Interviewer: A proline sits at the start of a helix in our target, a DUF1330 domain-containing protein from Actinomycetes, and both chains of an antibody Fv meet over it.

The target sequence is: MAAYVISEVEILNQTLADEYRRLAEASIHRYGGRYVVRGAQPEPVEGAWPPGRRLVIVEFPDMDRAKEWYASPEYAEALKMRQSALDRRLLFAEGLPE

The starting Fv is: VH: QVQLQESGPGLVKPSETLSLTCTVSGFSISGAFIHWVRQAPGKGLEWLGVIIGNGFPLYNTPFTSRLTISVDTSKNQFSLKLSSVTAADTAVYYCARLWDYAFDHWGQGTLVTVSS VL: EIVLTQSPDFQSVTPKEKVTITCRASQSVDNRLHWYQQKPDQSPKLLIKHTNQLQSGIPSRFSGSGSGTDFTLTINSLEAEDAATYYCQQNYRYPLTFGQGTKLEIK

The predicted pose of the binder on its target:
């Protein structure tokens, strides 16, 4: 079953966010992840969505691969600047069987 | 100064649970990962696991049913519990920091002997 | 699981000789291969990370080389204090694995 890494982000520093994104993208691809939503501004149809919040969704082949990515030395490099680069909520969710 | 210190009982009876604590200081645990590694007497190093995020563990396959790794960020403490121990679990247990791709700091290790 | 096989398991060596230890991975680990030294009753100590990056405070007689599946640790002029067990370790993929170790003794 595919795993989804869901991130709601607000950019705090654009320069650091650009570097975070570069390192994070490389780490995601290395561990078999692919972006399915990449920093889009969601259109709120019902309920409120904070202005400037972006949505990122990454699909991994399974939960074990998503966990391996998050624990990876490659992603750890991006994590060094994450708190200064952006504010976020990060969730892992298992998808349905194909 | 980066420091890691393992602590816990040195003797555990067979079938009981081995319980250890790793206390860390001198660095922010945010963005750092603490791993557990053990070494049976006269043998090599064996990776046990790591904890990620809010208690999201990753374990070496042989230990998935017996191993629990946890973190208390308010105390800068990492814990390891290994259930149903046998003599084969007799080892020196280390905690180690993964930083810049490698284990750059290790605790001094603590010997746990499983014996009646 | 990526298996790391070191060679030799044991070597008795004379000071000032060149010592070569190999580590072979069962599949490519790119440059994610690291070397540790462990003296008796001590914790492992990081010597080299990323195949060839010598760590601060490690004598320049130590060097590393290789890529992919075949890696080498070299001690160019062995000193008595280098008697220890040496381990390679990969973190290219979980589970993290170590080689079985190479013990160096002084003749």
């Amino acid at each position: 079953m595919a795993a989804y890494v869901i991130s709601e982000v607000e950019i705090l520093n654009q320069t650091l966010a650009d570097e975070y994104r570069r390192l994070a993208e490389a780490s995601i691809h290395r561990y078999g992840g692919r972006y399915v939503v990449r920093g889009a501004q969601p259109e709120p149809v019902e309920g409120a969505w904070p202005p400037g919040r972006r949505l990122v969704i990454v699909e991994f082949p399974d939960m074990d691969r998503a966990k391996e990515w998050y624990a990876s030395p490659e992603y750890a490099e991006a994590l060094k600047m994450r708190q200064s680069a952006l504010d976020r909520r990060l969730l892992f969710a298992e998808g349905l069987p194909e | 100064q980066v420091q890691l210190q393992e602590s816990g009982p040195g003797l555990v009876k067979p079938s009981e649970t081995l319980s250890l604590t790793c206390t860390v200081s001198g660095f922010s645990i945010s963005g750092a990962f603490i791993h557990w590694v053990r070494q049976a007497p006269g043998k090599g190093l064996e990776w046990l696991g790591v904890i990620i995020g809010n208690g999201f563990p990753l374990y070496n396959t042989p230990f998935t049913s017996r191993l629990t790794i946890s973190v208390d960020t308010s105390k800068n403490q990492f814990s390891l519990k290994l259930s149903s121990v046998t003599a084969a679990d007799t080892a020196v247990y280390y905690c180690a920091r993964l930083w810049d791709y490698a284990f750059d700091h290790w605790g001094q290790g603590t010997l746990v002997t499983v014996s009646s | 699981e990526i298996v790391l096989t070191q060679s030799p398991d044991f070597q008795s060596v004379t000071p000032k000789e060149k010592v070569t230890i190999t580590c072979r991975a069962s599949q490519s680990v790119d440059n994610r291969l690291h070397w540790y030294q462990q003296k008796p009753d001590q914790s492992p100590k990081l010597l080299i990370k990323h195949t060839n990056q010598l760590q601060s405070g490690i004598p320049s007689r130590f060097s590393g080389s290789g890529s992919g599946t075949d890696f080498t640790l070299t001690i160019n002029s062995l000193e008595a204090e280098d008697a220890a067990t040496y381990y390679c370790q990969q973190n290219y993929r979980y589970p993290l694995t170590f080689g079985q170790g190479t013990k160096l003794e002084i003749k």

How should we read the variants?

Designer: That proline is Pro73. Target residues have no prefix, while H: and L: mark the antibody's heavy and light chains, each numbered sequentially. All structures and changes in binding are computed predictions, with nothing measured at the bench.

Interviewer: What happens with H:Leu98Gly, in CDR-H3?

Designer: Predicted affinity is far lower than for the starting design. The leucine rests against Pro73, and the variant has no reliable pose. Glycine removes that nonpolar contact and may also loosen the loop.

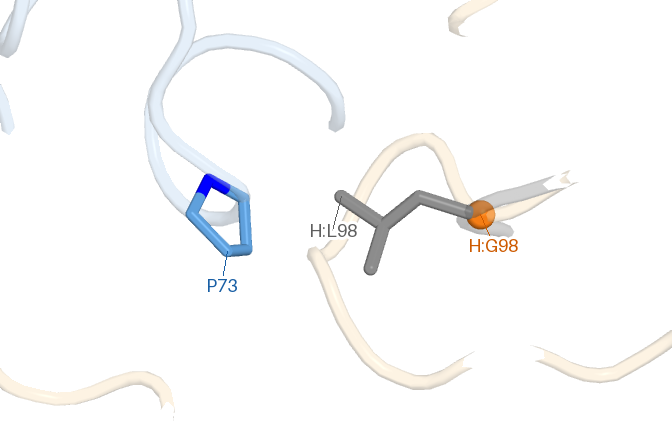
H:Leu98Gly overlaid on the earlier pose near Pro73, with the old side chain gray, the new residue orange and the target blue. Only one of the repeated predictions is pictured each time, with dashes for its possible hydrogen bonds; the description keeps to bonds found in a majority of the models.

Interviewer: And H:Tyr101Ala, in the same loop?

Designer: It is a large predicted loss. The tyrosine lies across Pro73, Glu74 and Glu77. A methyl group probably cannot cover that stretch of helix, though the variant's placement is uncertain.

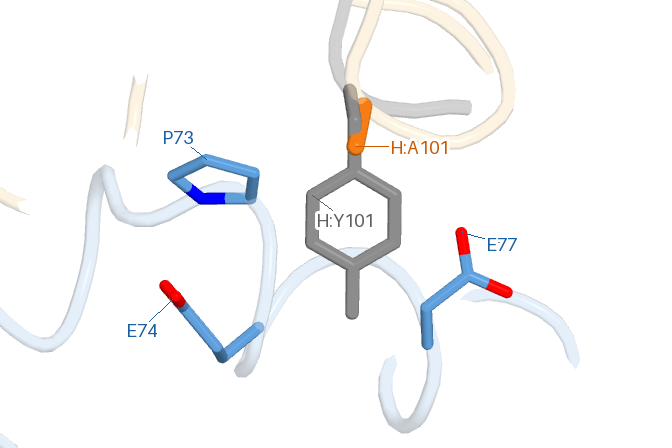
H:Tyr101Ala beside Pro73, Glu74 and Glu77.

Interviewer: What about H:Phe33Glu + H:Trp99Asp?

Designer: The pair ranks far worse. H:Phe33, in CDR-H1, covers Ala71, Ala76 and Leu79, while H:Trp99 leans on Lys80. No dependable pose emerges. Carboxylates are likely poor substitutes for this aromatic packing, but the two effects cannot be separated.

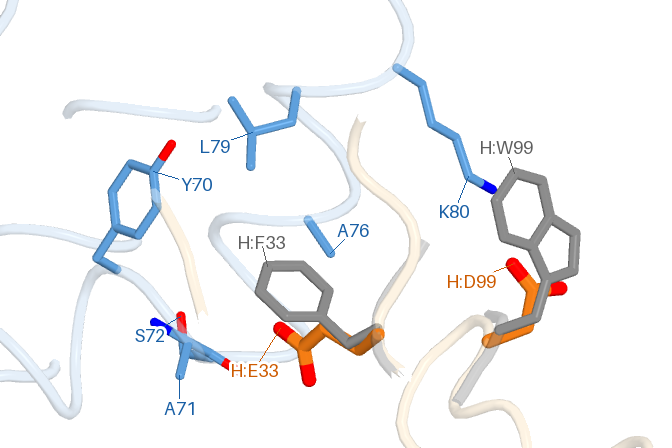
H:Phe33Glu + H:Trp99Asp overlaid on the earlier pose, with Ala71, Ala76, Leu79 and Lys80.

Interviewer: How does L:Tyr92Ala fare, in CDR-L3?

Designer: It is expected to be a stronger binder and becomes the running best. Tyrosine packs against Arg30, with a backbone hydrogen bond to it, whereas alanine only grazes Arg30 and Tyr31. L:Tyr94 also loses a backbone hydrogen bond to Glu68. However, L:Arg93 is no longer close to Arg65, so reduced repulsion may outweigh those losses.

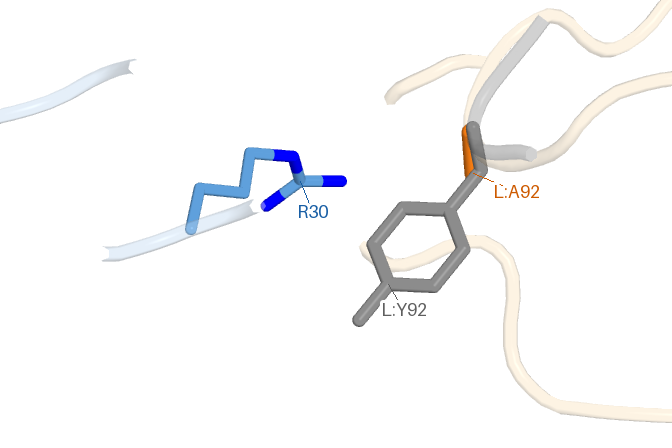
L:Tyr92Ala beside Arg30.

Interviewer: What does L:Arg32Lys do, in CDR-L1?

Designer: It ranks far worse than the running best. The arginine, although near the like-charged Arg30, packs against Glu74 and forms a salt bridge with it. Lysine keeps the charge, yet the variant cannot be placed with confidence, suggesting that shape matters too.

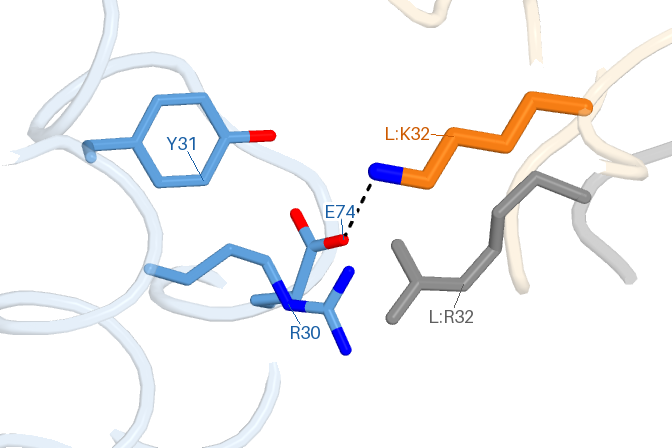
L:Arg32Lys with Arg30, Tyr31 and Glu74.

Interviewer: And H:Tyr101His?

Designer: Predicted affinity is much lower, and the pose is uncertain. Histidine keeps a ring, but a smaller, more polar one that may not span Pro73, Glu74 and Glu77 as tyrosine does.

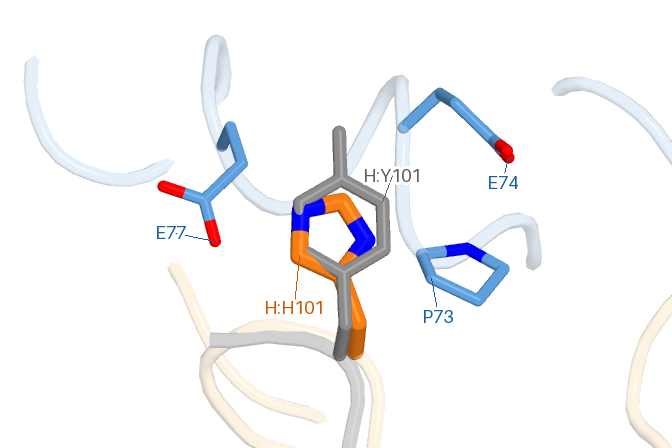
H:Tyr101His beside Pro73, Glu74 and Glu77.

Interviewer: What comes of L:Tyr94Phe, in CDR-L3?

Designer: A predicted gain, which is carried forward. Removing the hydroxyl gives up a hydrogen bond to the Ala71 backbone, but the ring still lies against Glu68 and Ala71 and now meets Ser72. It may settle more snugly without a polar group to accommodate.

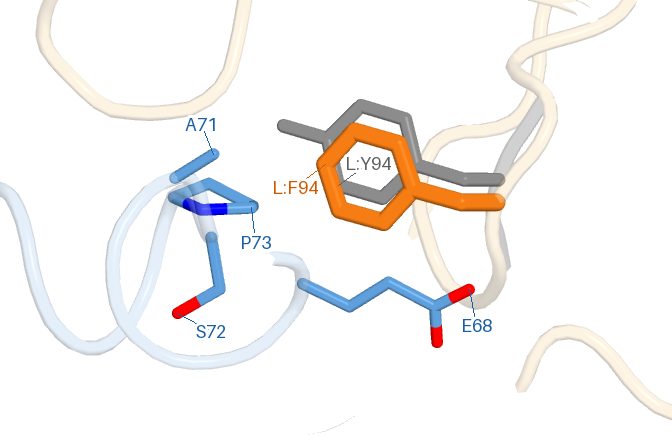
L:Tyr94Phe with Glu68, Ala71, Ser72 and Pro73.

Interviewer: How about L:Arg32Gln?

Designer: This is expected to be a much weaker binder. Glutamine avoids the repulsion from Arg30, but a hydrogen bond replaces both the salt bridge and the packing at Glu74, apparently a poor trade.

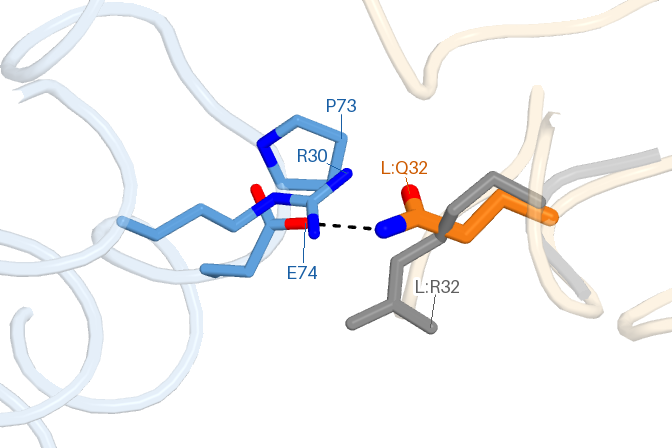
L:Arg32Gln with Arg30, Pro73 and Glu74.

Interviewer: And H:Phe56Lys, in CDR-H2?

Designer: It brings a large predicted loss. The ring sits against Lys67 and Phe92. Lysine would remove that aromatic surface and put a positive charge near Lys67, a plausible explanation with no trustworthy pose to support it.

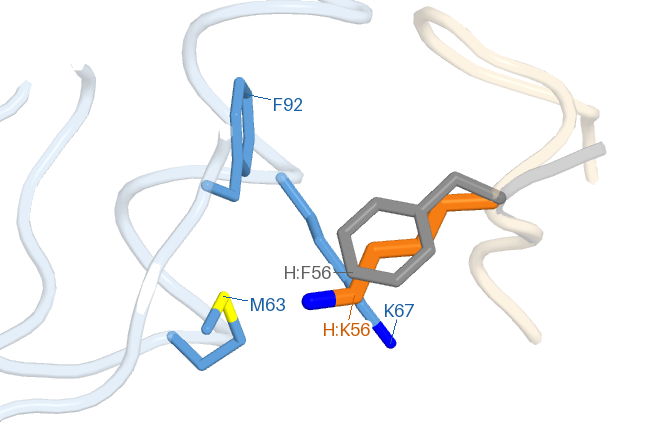
H:Phe56Lys overlaid on the earlier pose, with Met63, Lys67 and Phe92.

Interviewer: What happens with H:Ile52Leu + H:Tyr101Trp?

Designer: Together they rank far worse. In CDR-H2, leucine keeps isoleucine's contacts with Lys67, Tyr70 and Ala71, and in CDR-H3, tryptophan still covers Pro73, Glu74 and Glu77. L:Phe94 loses touch with Ser72, but the contacts do not explain so large a drop.

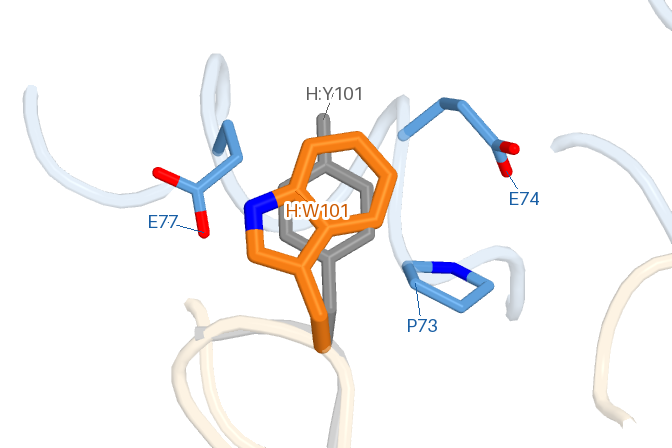
H:Tyr101Trp beside Pro73, Glu74 and Glu77.

Interviewer: How does H:Leu58Trp fare, in CDR-H2?

Designer: Predicted affinity is far lower. Leucine touches Glu68, whereas tryptophan meets Lys67. H:Phe56 gains contact with Tyr70, and L:Phe94 a backbone hydrogen bond to Glu68. Meanwhile packing is lost between H:Phe33 and Tyr70, H:Ile52 and Lys67, and L:Arg32 and Glu74. The bulky ring may shift the fit of both chains.

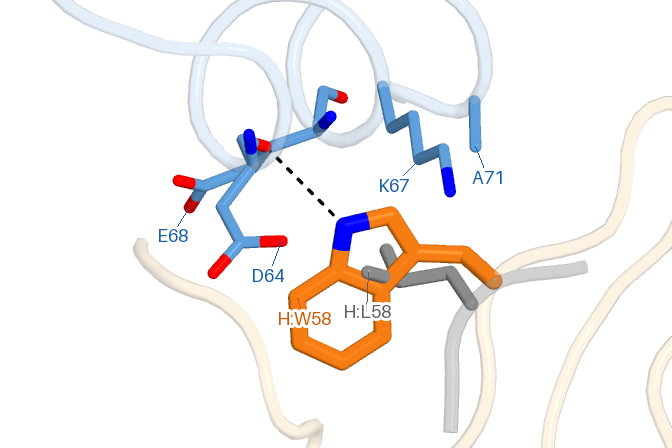
H:Leu58Trp with Asp64, Lys67, Glu68 and Ala71.

Interviewer: What about L:Arg32Tyr?

Designer: It ranks worse, though less severely than lysine or glutamine. Tyrosine lies against Arg30 and Glu74 and hydrogen-bonds to the latter, but the salt bridge goes, and L:Asn91 leaves Pro73. A long, flat side chain may partly stand in for arginine.

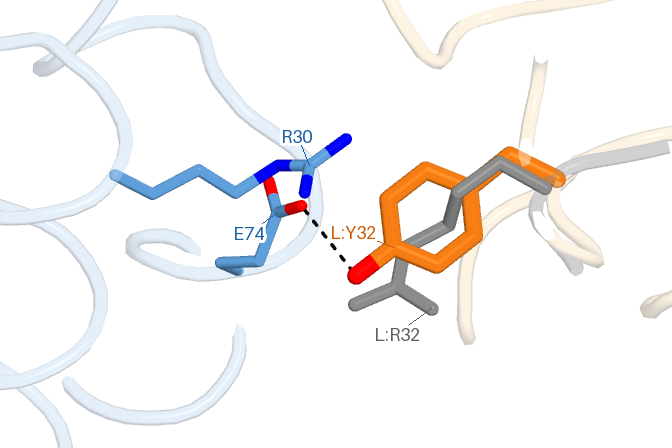
L:Arg32Tyr with Arg30 and Glu74.

Interviewer: And L:Arg32Lys again, now with L:Phe94 present?

Designer: Again a large predicted loss. This time lysine has a defined position, touching Arg30 and keeping the salt bridge to Glu74. It lacks arginine's packing against Glu74, and H:Phe33 loses Tyr70, so the charge pair alone seems insufficient.

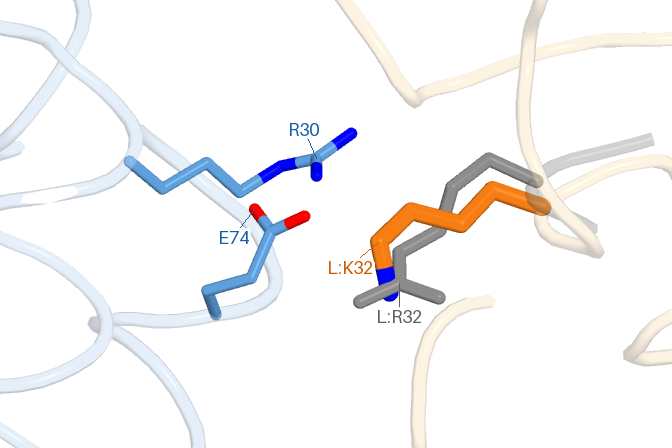
L:Arg32Lys with Arg30 and Glu74.

Interviewer: What does L:Asp30Tyr do, also in CDR-L1?

Designer: The variant is expected to be a far weaker binder. Aspartate forms a salt bridge with the target's Arg30, which neutral tyrosine cannot supply. Where the ring would sit remains unclear.

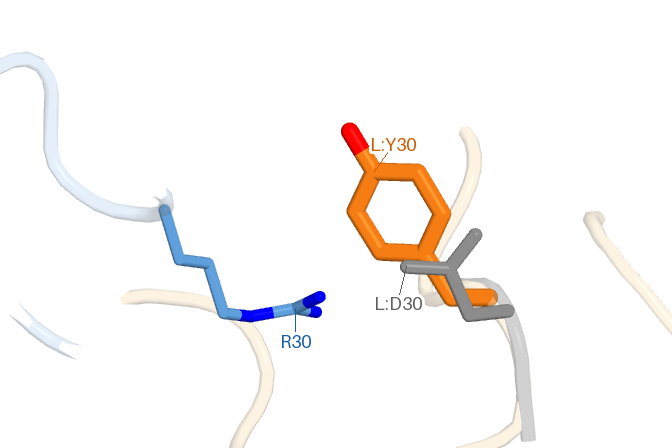
L:Asp30Tyr beside the target's Arg30.

Interviewer: And L:Asp30Asn?

Designer: That also ranks far worse. Asparagine is about aspartate's size, yet makes no lasting target contact. H:Leu58 gains Ala71, while H:Phe33 loses Tyr70 and H:Ile52 loses Lys67. Both edits here point to a need for negative charge opposite Arg30.

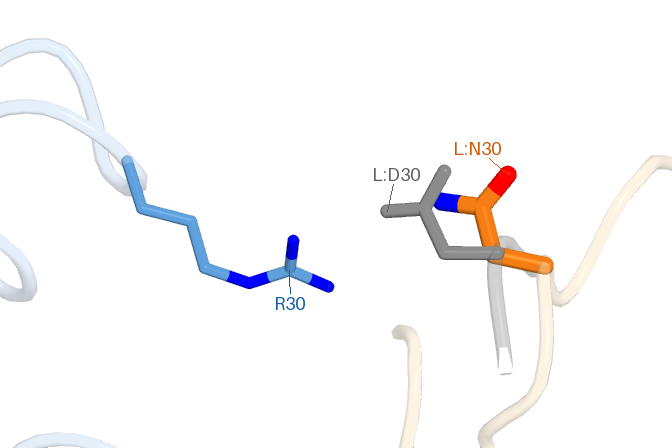
L:Asp30Asn beside the target's Arg30.

Interviewer: How about H:Phe33Leu + L:Arg32Gly?

Designer: Predicted affinity is much lower, with no reliable pose. The pair removes both the ring over Tyr70, Ala71, Ala76 and Leu79 and the salt bridge to Glu74. Losing arginine could be enough, so leucine's own effect is unknown.

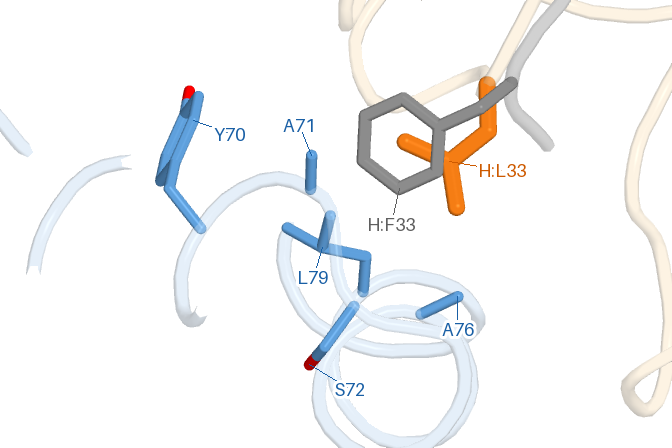
H:Phe33Leu with Tyr70, Ala71, Ala76 and Leu79.

Interviewer: What comes of H:Phe33Tyr + L:Asn91Phe?

Designer: A large predicted gain, making this the running best. H:Tyr33 retains the packing against Ala71, Ala76 and Leu79 and adds a hydrogen bond to the Tyr70 backbone. In CDR-L3, L:Phe91 touches Pro73 as asparagine does, but an aromatic face probably suits the proline ring better. H:Asn54 now hydrogen-bonds to Tyr70, H:Phe56 reaches Tyr70 and H:Leu58 meets Ala71, while H:Ile52 loses Lys67. Neither edit can take the credit alone.

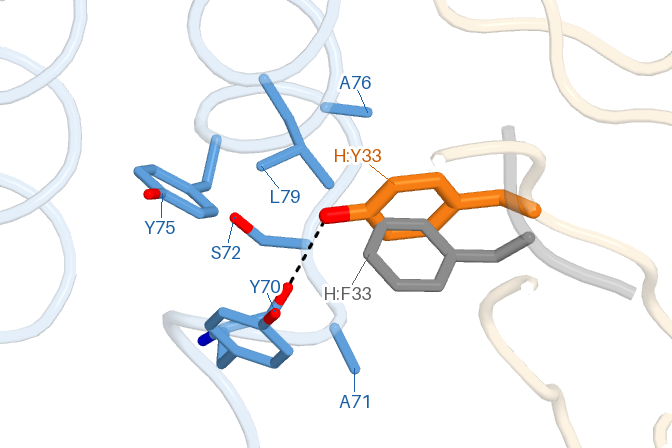
H:Phe33Tyr with Tyr70, Ala71, Ala76 and Leu79.

Interviewer: And L:Arg32His + L:Phe94His?

Designer: This trial ranks far worse. L:His32 merely brushes Arg30 and Glu74, without the salt bridge. L:His94 keeps Glu68 and adds a backbone hydrogen bond there, but lets go of Ala71 and Ser72. H:Asn54 also loses its bond to Tyr70, and H:Leu58 its contact with Glu68. Either edit, or both, could be responsible.

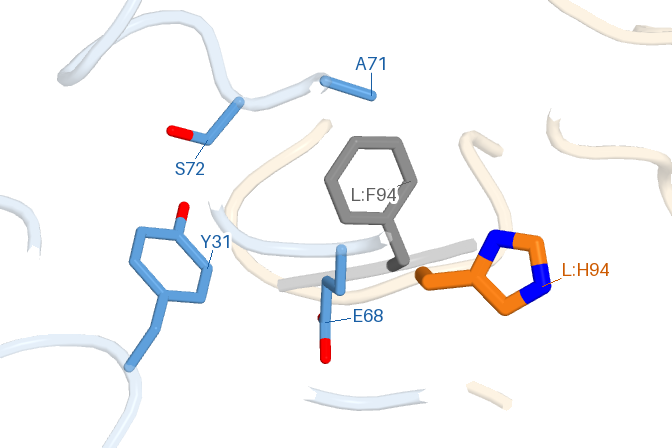
L:Phe94His with Tyr31, Glu68, Ala71 and Ser72.

Interviewer: Which design ranks best overall?

Designer: The one carrying H:Phe33Tyr + L:Asn91Phe + L:Tyr92Ala + L:Tyr94Phe. It is expected to be a far stronger binder than the start, and its interface is confidently modelled.

Its sequence is: VH: QVQLQESGPGLVKPSETLSLTCTVSGFSISGAYIHWVRQAPGKGLEWLGVIIGNGFPLYNTPFTSRLTISVDTSKNQFSLKLSSVTAADTAVYYCARLWDYAFDHWGQGTLVTVSS VL: EIVLTQSPDFQSVTPKEKVTITCRASQSVDNRLHWYQQKPDQSPKLLIKHTNQLQSGIPSRFSGSGSGTDFTLTINSLEAEDAATYYCQQFARFPLTFGQGTKLEIK

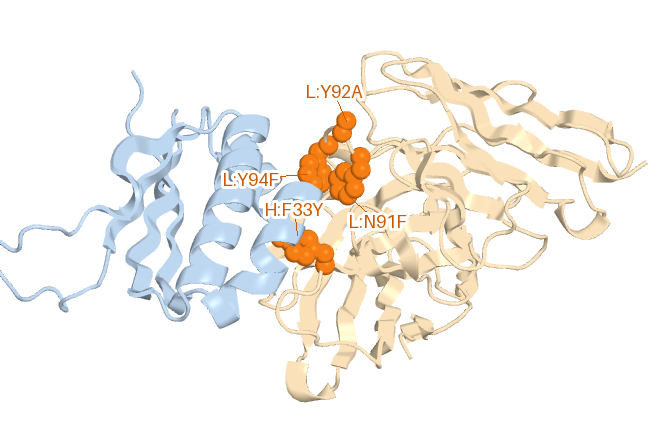
The whole final complex, with the target pale blue, the binder pale orange and side chains that differ from the start as orange spheres.

Interviewer: So what does this target want from a binder?

Designer: The predictions favor a nonpolar and aromatic enclosure for Pro73, made of H:Leu98, H:Tyr101 and L:Phe91. Beside it they favor H:Tyr33 over Ala71, Ala76 and Leu79, although that tyrosine and L:Phe91 are supported only as a pair. Phenylalanine suits H:56, against Lys67 and Phe92, and L:94, against Glu68, Ala71 and Ser72. At L:92, small alanine ranks above tyrosine.

They also favor two specific salt bridges, L:Asp30 to Arg30 and L:Arg32 to Glu74, where even lysine falls short of arginine. They argue against neutralizing those charges, shrinking H:98 or H:101, enlarging H:58 to tryptophan, or replacing the heavy chain's contacting rings with charged side chains.